# Shaping a minibinder for gamma-crystallin N

The starting design is a 66-residue helical minibinder that sits mainly against loops of gamma-crystallin N from jawed vertebrates.

Target: MSQYSGKIIFYEGKCFTGRKLEVFGDCDNFQDKGFMNRVNSIRVETGAWICYDHPDFKGQQYILERGEYPDFHRWNGHNDHMGSCKPVRMHGERYRLELFEGCNFTGQCMEFCEDCPFLQGRGWNKNCVNACKVYGDGAWVLYEEPNYRGRMYIVERGDYRSFNDWQSQSANIQSVRRVVNYF

Starting binder: RRRRAFLDSPEDRRLVAAIEQVYRAVRAYQGRPPYNVAEIVEDMTTEELIIYLQFLQRRLRELARQ

Predicted starting complex, target first:
């Protein structure tokens, strides 16, 4: 399975207007490329991308998959702040995720191979997700609200011993879905 | 195409109204604005609405103890 490379285009204005920034790999600070930290539309030509509202891959995360995002509501954002991005590490389309109630993989656990719009509806009877393991090559998006709403966090193959490991400040996860990579 | 399956029964409307009230209280404790509940509960069955309401009520009680 080959490594993916991608192309994402950020625009200052809505509906793909104004100045643009073309990115092909990790970009830890948009201002270093002469671009302001305001983004109001995005085109993803290839790959899937984790975008952060602060430089250095910090702050709120947004998943951007192949397609067009004419305003920030399309990536579930609530403002136009964006300062860094990097491609999702995907080595294939095999998807397997385990969620754990407790840190260090303790307590109730549940395995997912497909999207789940409502964890409690599948029998997740806890208020929290404190750890996860991502197996296989596919990445996942964890959402704070049901139906893929609210703040989101992208997890890739590996172990996340606490919610801090996916850069969250809380254990509130209520839906999960697979990252879709469109060449 | 839009999904509107759960807005046609009086029970579901009462459940969604209750969810909106509890969800707003939870967000107030968290210091965060609420999201659109209709989008959050889209396509939930009556049973799932009950489960979600109970989950939110549990969450609210926990936050009130902090």
């Amino acid at each position: 399975m080959s490594q993916y490379s991608g192309k994402i285009i950020f625009y200052e204005g809505k509906c793909f207007t104004g100045r643009k920034l073309e990115v092909f790999g990790d970009c830890d600070n948009f201002q270093d490329k002469g671009f302001m930290n305001r983004v109001n539309s995005i085109r993803v030509e290839t790959g899937a991308w984790i975008c952060y509202d602060h430089p250095d891959f910090k702050g709120q995360q947004y998943i951007l998959e192949r397609g067009e995002y004419p305003d920030f509501h399309r990536w579930n954002g609530h403002n136009d702040h964006m300062g860094s991005c990097k491609p999702v590490r995907m080595h294939g389309e095999r998807y397997r995720l385990e969620l754990f109630e407790g840190c260090n993989f303790t307590g109730q656990c549940m395995e997912f191979c497909e999207d789940c719009p409502f964890l409690q509806g599948r029998g997740w009877n806890k208020n929290c997700v404190n750890a996860c393991k991502v197996y296989g090559d596919g990445a996942w998006v964890l959402y704070e609200e049901p139906n893929y709403r609210g703040r989101m966090y992208i997890v890739e193959r590996g172990d996340y011993r606490s919610f801090n490991d996916w850069q969250s400040q809380s254990a509130n996860i209520q839906s999960v879905r697979r990252v879709v990579n469109y060449f | 195409r839009r999904r509107r399956a759960f807005l046609d029964s009086p029970e579901d409307r009462r459940l969604v109204a209750a969810i909106e009230q509890v969800y707003r209280a939870v967000r107030a404790y968290q210091g965060r604005p609420p999201y659109n509940v209709a989008e959050i509960v889209e396509d939930m069955t009556t049973e799932e609405l009950i489960i979600y309401l109970q989950f939110l009520q549990r969450r609210l009680r926990e936050l009130a103890r902090q």

Binder helix 1 meets the target's Glu145, helix 2 lies against Pro146 and Arg149, and helix 3 runs across Phe118, Gln120 and Asn127. Below, residues numbered up to 66 are the binder's, and higher numbers are the target's.

However believable, all these structures and binding effects are computed, not measured. Each design is compared with the reference, the best so far.

## 1. Positions 39 and 48

Glu39 forms a salt bridge with target Arg149 and a backbone hydrogen bond with Asn147; Glu48 touches Phe118. With p.Glu39Asp and p.Glu48Asp, does the predicted hold change?

Yes, it is far better, and both mutations carry forward. The aspartates keep those contacts, and Tyr35 gains target His78. Shorter acids may fit more snugly, though neither is tested alone.

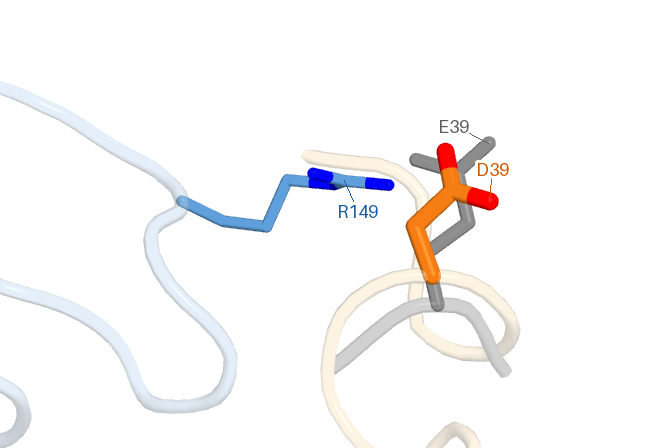
Here p.Glu39Asp appears beside Arg149, with the old side chain gray, the new orange and the target blue. Dashes in these pictures mark polar contacts in a single prediction; only those that persist from model to model count as bonds in the text.

## 2. Positions 43, 47 and 55

Asp43 and Glu47 lack steady contacts; Phe55 rests on Gln120, Asn127 and Gln174. What do p.Asp43Asn, p.Glu47Arg and p.Phe55Val do to predicted binding?

They improve it, and all join the reference. Val55 keeps only Gln120, while Arg47 hydrogen-bonds to Gly121's backbone, a possible source of the gain. Tyr52 replaces Tyr23 in hydrogen-bonding to Glu145.

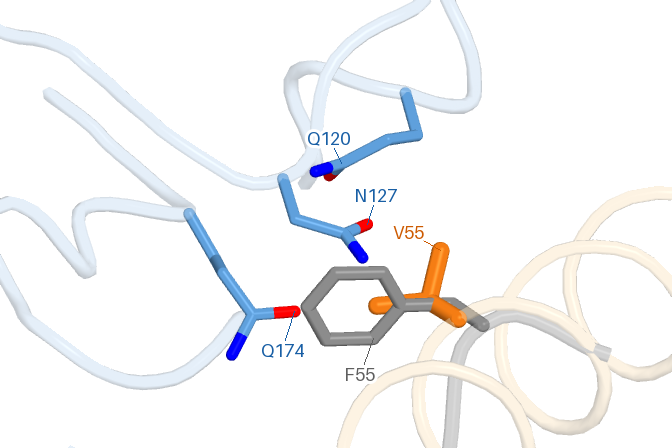
The p.Phe55Val mutation with target Gln120, Asn127 and Gln174.

## 3. Positions 40 and 59

Ile40 nestles against Glu145, Pro146 and Arg149; Arg59 grazes Asn127, Asn172 and Gln174. True or false: p.Ile40Leu with p.Arg59Met weakens predicted binding?

False; it is about equal, so the reference stays. Leu40 loses Pro146 and Asp39 loses Arg149, but Met59 settles against Asn127, perhaps compensating.

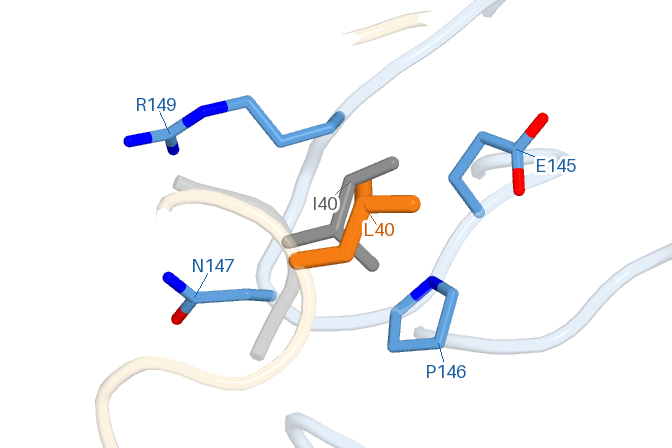
The p.Ile40Leu mutation with target Glu145, Pro146, Asn147 and Arg149.

## 4. Positions 40 and 58

Ile40 occupies that same patch, and Arg58 leans on Asn127. Do p.Ile40Val and p.Arg58Leu alter the modelled grip?

Yes, it loosens. Leu58 still meets Asn127, but Val40 loses Glu145, and the binder's loop leaves His78. Valine, one carbon shorter, may underfill the space.

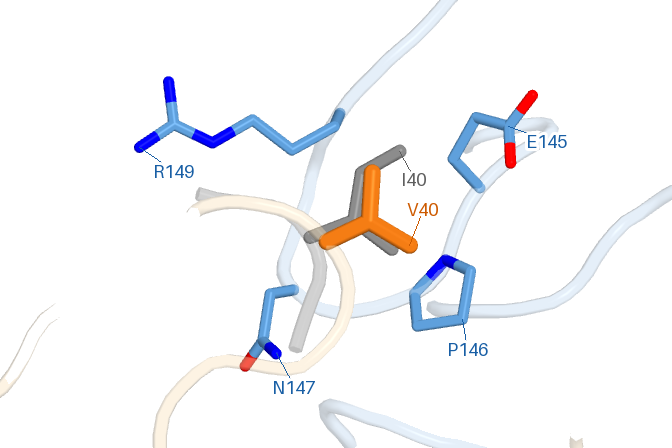
The p.Ile40Val mutation with target Glu145, Pro146, Asn147 and Arg149.

## 5. Positions 32 and 59

Loop residue Arg32 pairs with Glu144 but lies against the like-charged Arg151; Arg59 is peripheral. How do p.Arg32Gln and p.Arg59Lys affect predicted binding?

Hardly at all, and neither is kept. Gln32 has no steady contact, and Lys59 only brushes the target. Losing attraction and repulsion together may roughly cancel out.

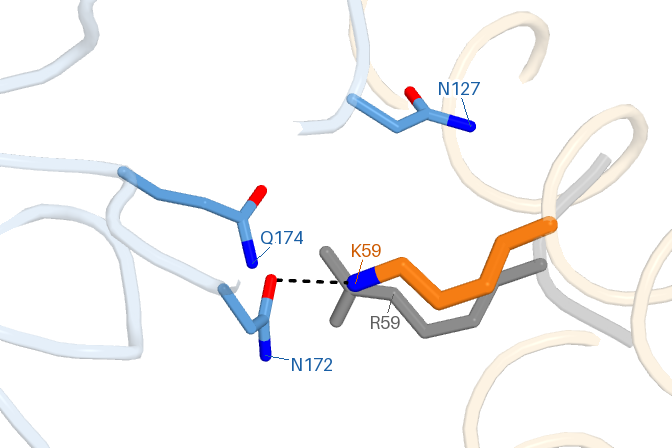
The p.Arg59Lys mutation with target Asn127, Asn172 and Gln174.

## 6. Positions 40, 51 and 59

Ile40 covers Glu145, Pro146 and Arg149, Ile51 meets Phe118 and Gln120, and Arg59 skims the edge. True or false: p.Ile40Glu, p.Ile51Ser and p.Arg59Tyr reduce predicted binding?

True, greatly, and no reliable pose emerges. Removing two hydrophobic side chains while placing an acid near Glu145 probably undermines the interface.

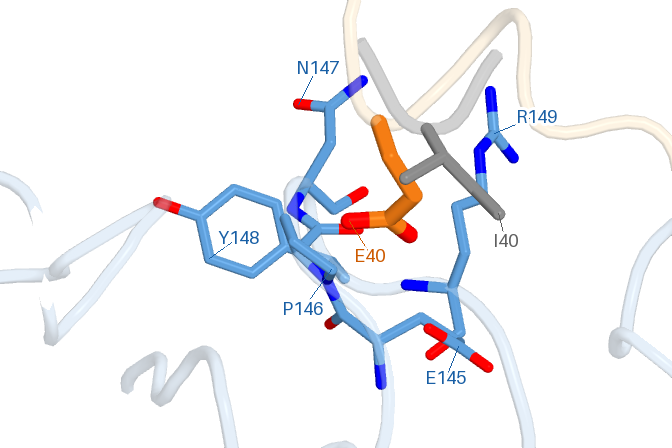
The p.Ile40Glu mutation, overlaid on the earlier pose, with target Glu145 through Arg149.

## 7. Positions 27 and 52

Arg27 forms a salt bridge with Glu145, to which Tyr52 hydrogen-bonds while covering Phe118 and Pro146. With p.Arg27Gln and p.Tyr52Asn, is the binder expected to hold differently?

Yes, far less well, and its placement is uncertain. The lost charge pair, the lost aromatic ring or both could be responsible.

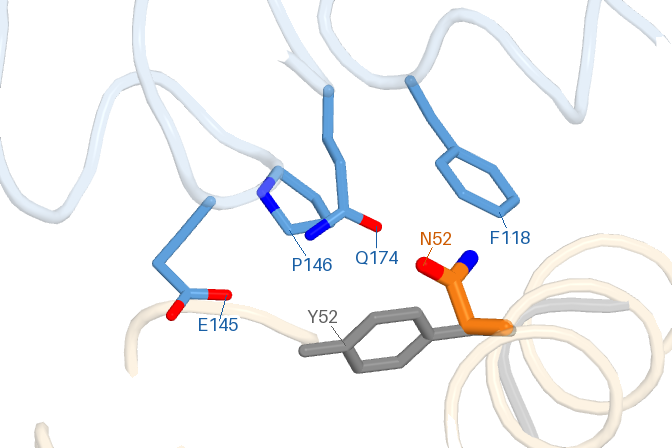
The p.Tyr52Asn mutation, overlaid on the earlier pose, with target Phe118, Glu145, Pro146 and Gln174.

## 8. Positions 27, 52 and 59

Arg27 and Tyr52 both engage Glu145, while Arg59 contributes little contact. What happens to predicted binding with p.Arg27Asn, p.Tyr52Ser and p.Arg59Gln?

It falls sharply, again without a dependable pose. Serine keeps a hydroxyl but presumably cannot match tyrosine's reach or nonpolar surface, and asparagine supplies no charge.

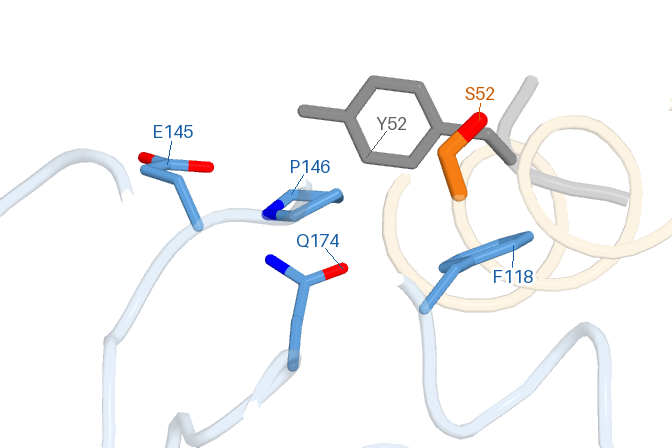
The p.Tyr52Ser mutation, overlaid on the earlier pose, with target Phe118, Glu145, Pro146 and Gln174.

## 9. Positions 59 and 65

In helix 3, Arg59 grazes the target and Arg65 has no steady partner. True or false: p.Arg59Met with p.Arg65Ala lowers predicted binding?

False; it improves, making this the reference. Neither new residue adds contact, but Tyr35 hydrogen-bonds to the backbone of target Asn76, and Tyr23 takes Glu145's hydrogen bond back from Tyr52. The benefit may be indirect.

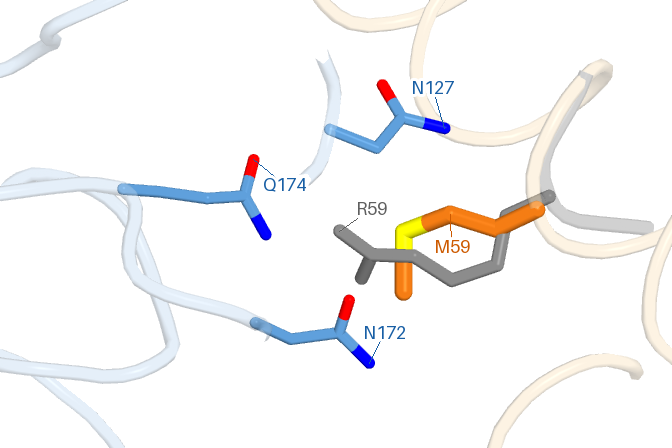
The p.Arg59Met mutation with target Asn127, Asn172 and Gln174.

## 10. Positions 21 and 57

Gln21 in helix 1 and Gln57 in helix 3 lack steady target contacts. Do p.Gln21Arg and p.Gln57Glu change the predicted hold?

Not really, and the reference stands. Both new charges stay off the interface, which likely explains the tolerance.

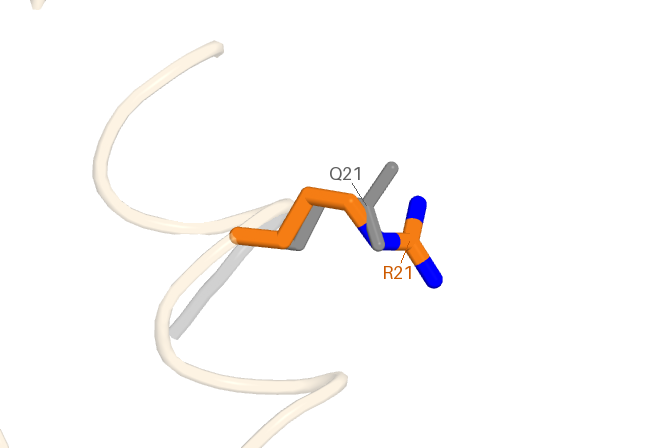
The p.Gln21Arg mutation, with no target residue near enough to draw.

## 11. Positions 33 and 52

Pro33 touches His78, and Tyr52 covers Phe118 and Pro146. What is the predicted effect of p.Pro33Ile and p.Tyr52Leu?

Binding is impaired. Both replacements keep their partners, so the contacts offer little explanation. Leucine may cover the target's rings less fully than a flat aromatic side chain.

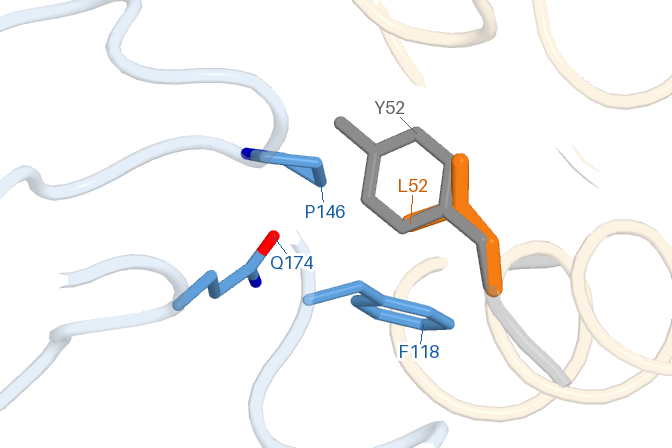
The p.Tyr52Leu mutation with target Phe118, Pro146 and Gln174.

## 12. Positions 33 and 44

Pro33 meets His78, while Met44, in the next loop, rests on Phe118 and Pro146. True or false: p.Pro33Phe with p.Met44Phe weakens modelled binding?

False; it is about the same, and the reference remains. Each phenylalanine keeps the old partners, suggesting room for nonpolar bulk at both sites.

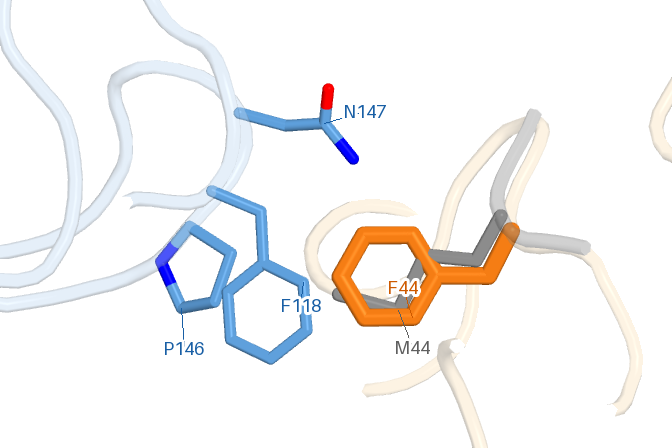
The p.Met44Phe mutation with target Phe118, Pro146 and Asn147.

## 13. Positions 32 and 34

Arg32 contacts Glu144 and Arg151, and Pro34 brushes His78. With p.Arg32Lys and p.Pro34Val, does the computed grip differ?

Yes, it weakens. Lys32 keeps the salt bridge, but Val34 has no steady contact and Tyr35 loses Asn76. Since glutamine was tolerated at 32, losing proline's rigidity is a plausible cause.

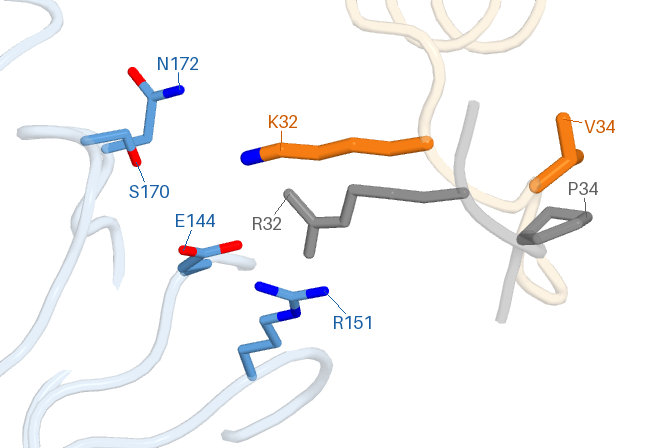
The p.Arg32Lys and p.Pro34Val mutations with target Glu144, Arg151, Ser170 and Asn172.

## 14. Positions 23 and 62

Tyr23 hydrogen-bonds to Glu145, and Glu62 just reaches Asn127. How does predicted binding respond to p.Tyr23Phe and p.Glu62Pro?

It declines. Without the hydroxyl, Phe23 scarcely meets Glu145; Pro62 loses contact, and Tyr35 leaves Asn76. Proline may also disturb helix 3, so the cause is unresolved.

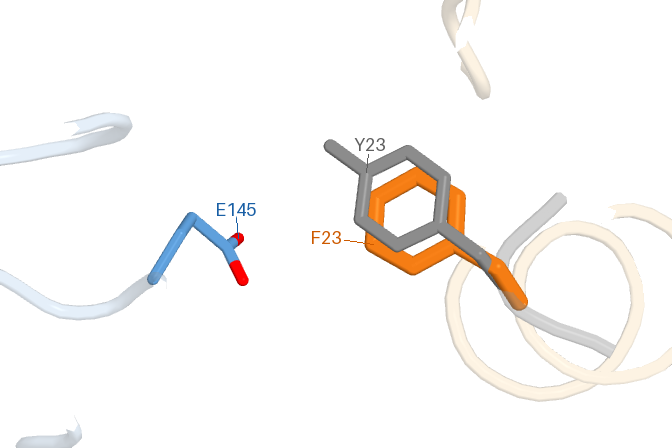
The p.Tyr23Phe mutation with target Glu145.

## 15. Positions 39 and 40

Asp39 touches Arg149 and makes a backbone hydrogen bond with Asn147; Ile40 spans Glu145, Pro146 and Arg149. True or false: p.Asp39Glu with p.Ile40Val reduces predicted binding?

True. Glu39 gains a salt bridge with Arg149 but loses the backbone bond, and Val40 again misses Glu145. Both valine designs fare worse, hinting that size matters here.

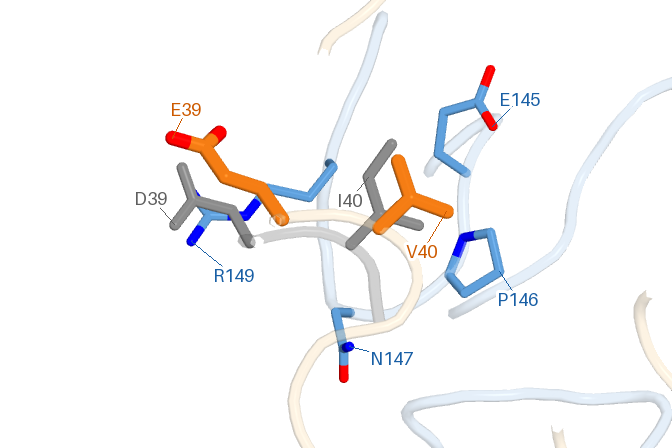
The p.Ile40Val and p.Asp39Glu mutations with target Glu145, Pro146, Asn147 and Arg149.

## 16. Positions 32 and 48

Arg32 sits by Glu144 and Arg151, and Asp48 touches Phe118. Do p.Arg32Leu and p.Asp48Glu shift the predicted hold?

Yes, it is far weaker. Leu32 only grazes Arg151; Glu48 keeps Phe118, but Arg47 loses Gly121 and Tyr35 loses Asn76. Leucine may suit this charged spot poorly, or the longer acid may displace helix 3.

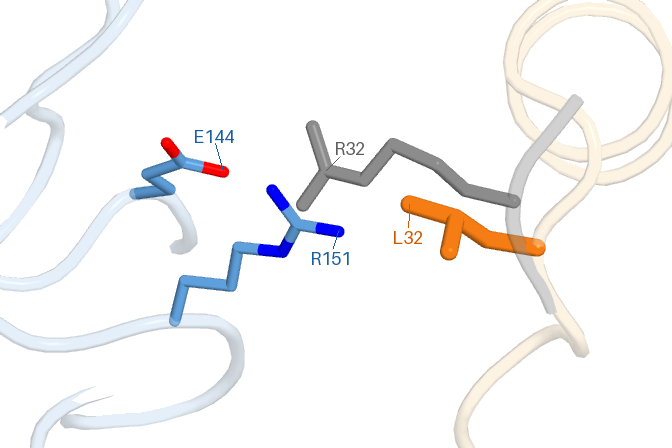
The p.Arg32Leu mutation with target Glu144 and Arg151.

## 17. Positions 27, 52 and 59

Arg27 pairs with Glu145, Tyr52 covers Phe118 and Pro146, and Met59 skims the edge. What do p.Arg27Lys, p.Tyr52Glu and p.Met59Gln mean for predicted binding?

It drops steeply, with no trustworthy pose. Lysine preserves the charge at 27, so suspicion falls on placing an acid against the nonpolar patch near Glu145.

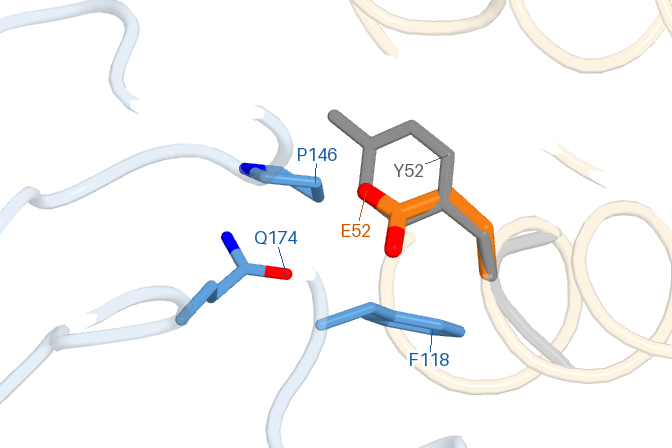
The p.Tyr52Glu mutation, overlaid on the earlier pose, with target Phe118, Pro146 and Gln174.

## What the target wants

Design 9 is the best overall, with a confidently modelled interface and far better predicted binding than the start. It carries p.Glu39Asp, p.Asp43Asn, p.Glu47Arg, p.Glu48Asp, p.Phe55Val, p.Arg59Met and p.Arg65Ala.

Final binder: RRRRAFLDSPEDRRLVAAIEQVYRAVRAYQGRPPYNVADIVENMTTRDLIIYLQVLQRMLRELAAQ

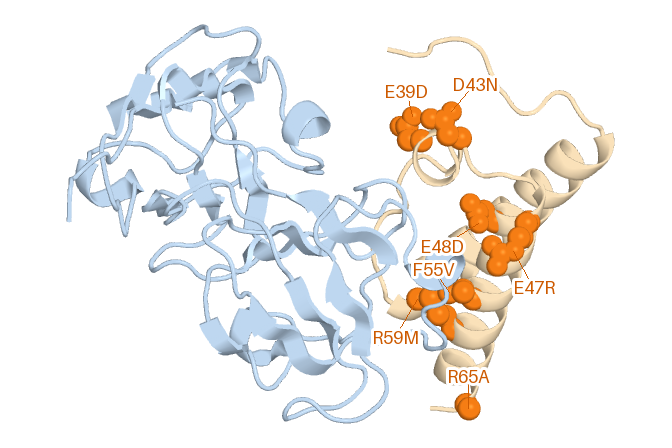
The final complex, with the target pale blue, the binder pale orange and the changed side chains as orange spheres.

The predictions favor hydrophobic cover for the target's Phe118 and Pro146: binder Tyr52, Ile51, methionine or phenylalanine at 44, and isoleucine or leucine at 40. Target Glu145 appears to want Arg27's charge and Tyr23's hydroxyl. Around this core, the favored design has short acids at 39 and 48, Arg47 reaching Gly121, a small Val55, and Pro34 preceding Tyr35, which meets Asn76 and His78.

Because mutations come in groups, individual contributions remain inferences. The predictions argue most strongly against small polar or acidic residues at 40, 51 and 52 and against pairing Leu32 with Glu48, and less strongly against valine at 40 or proline in helix 3.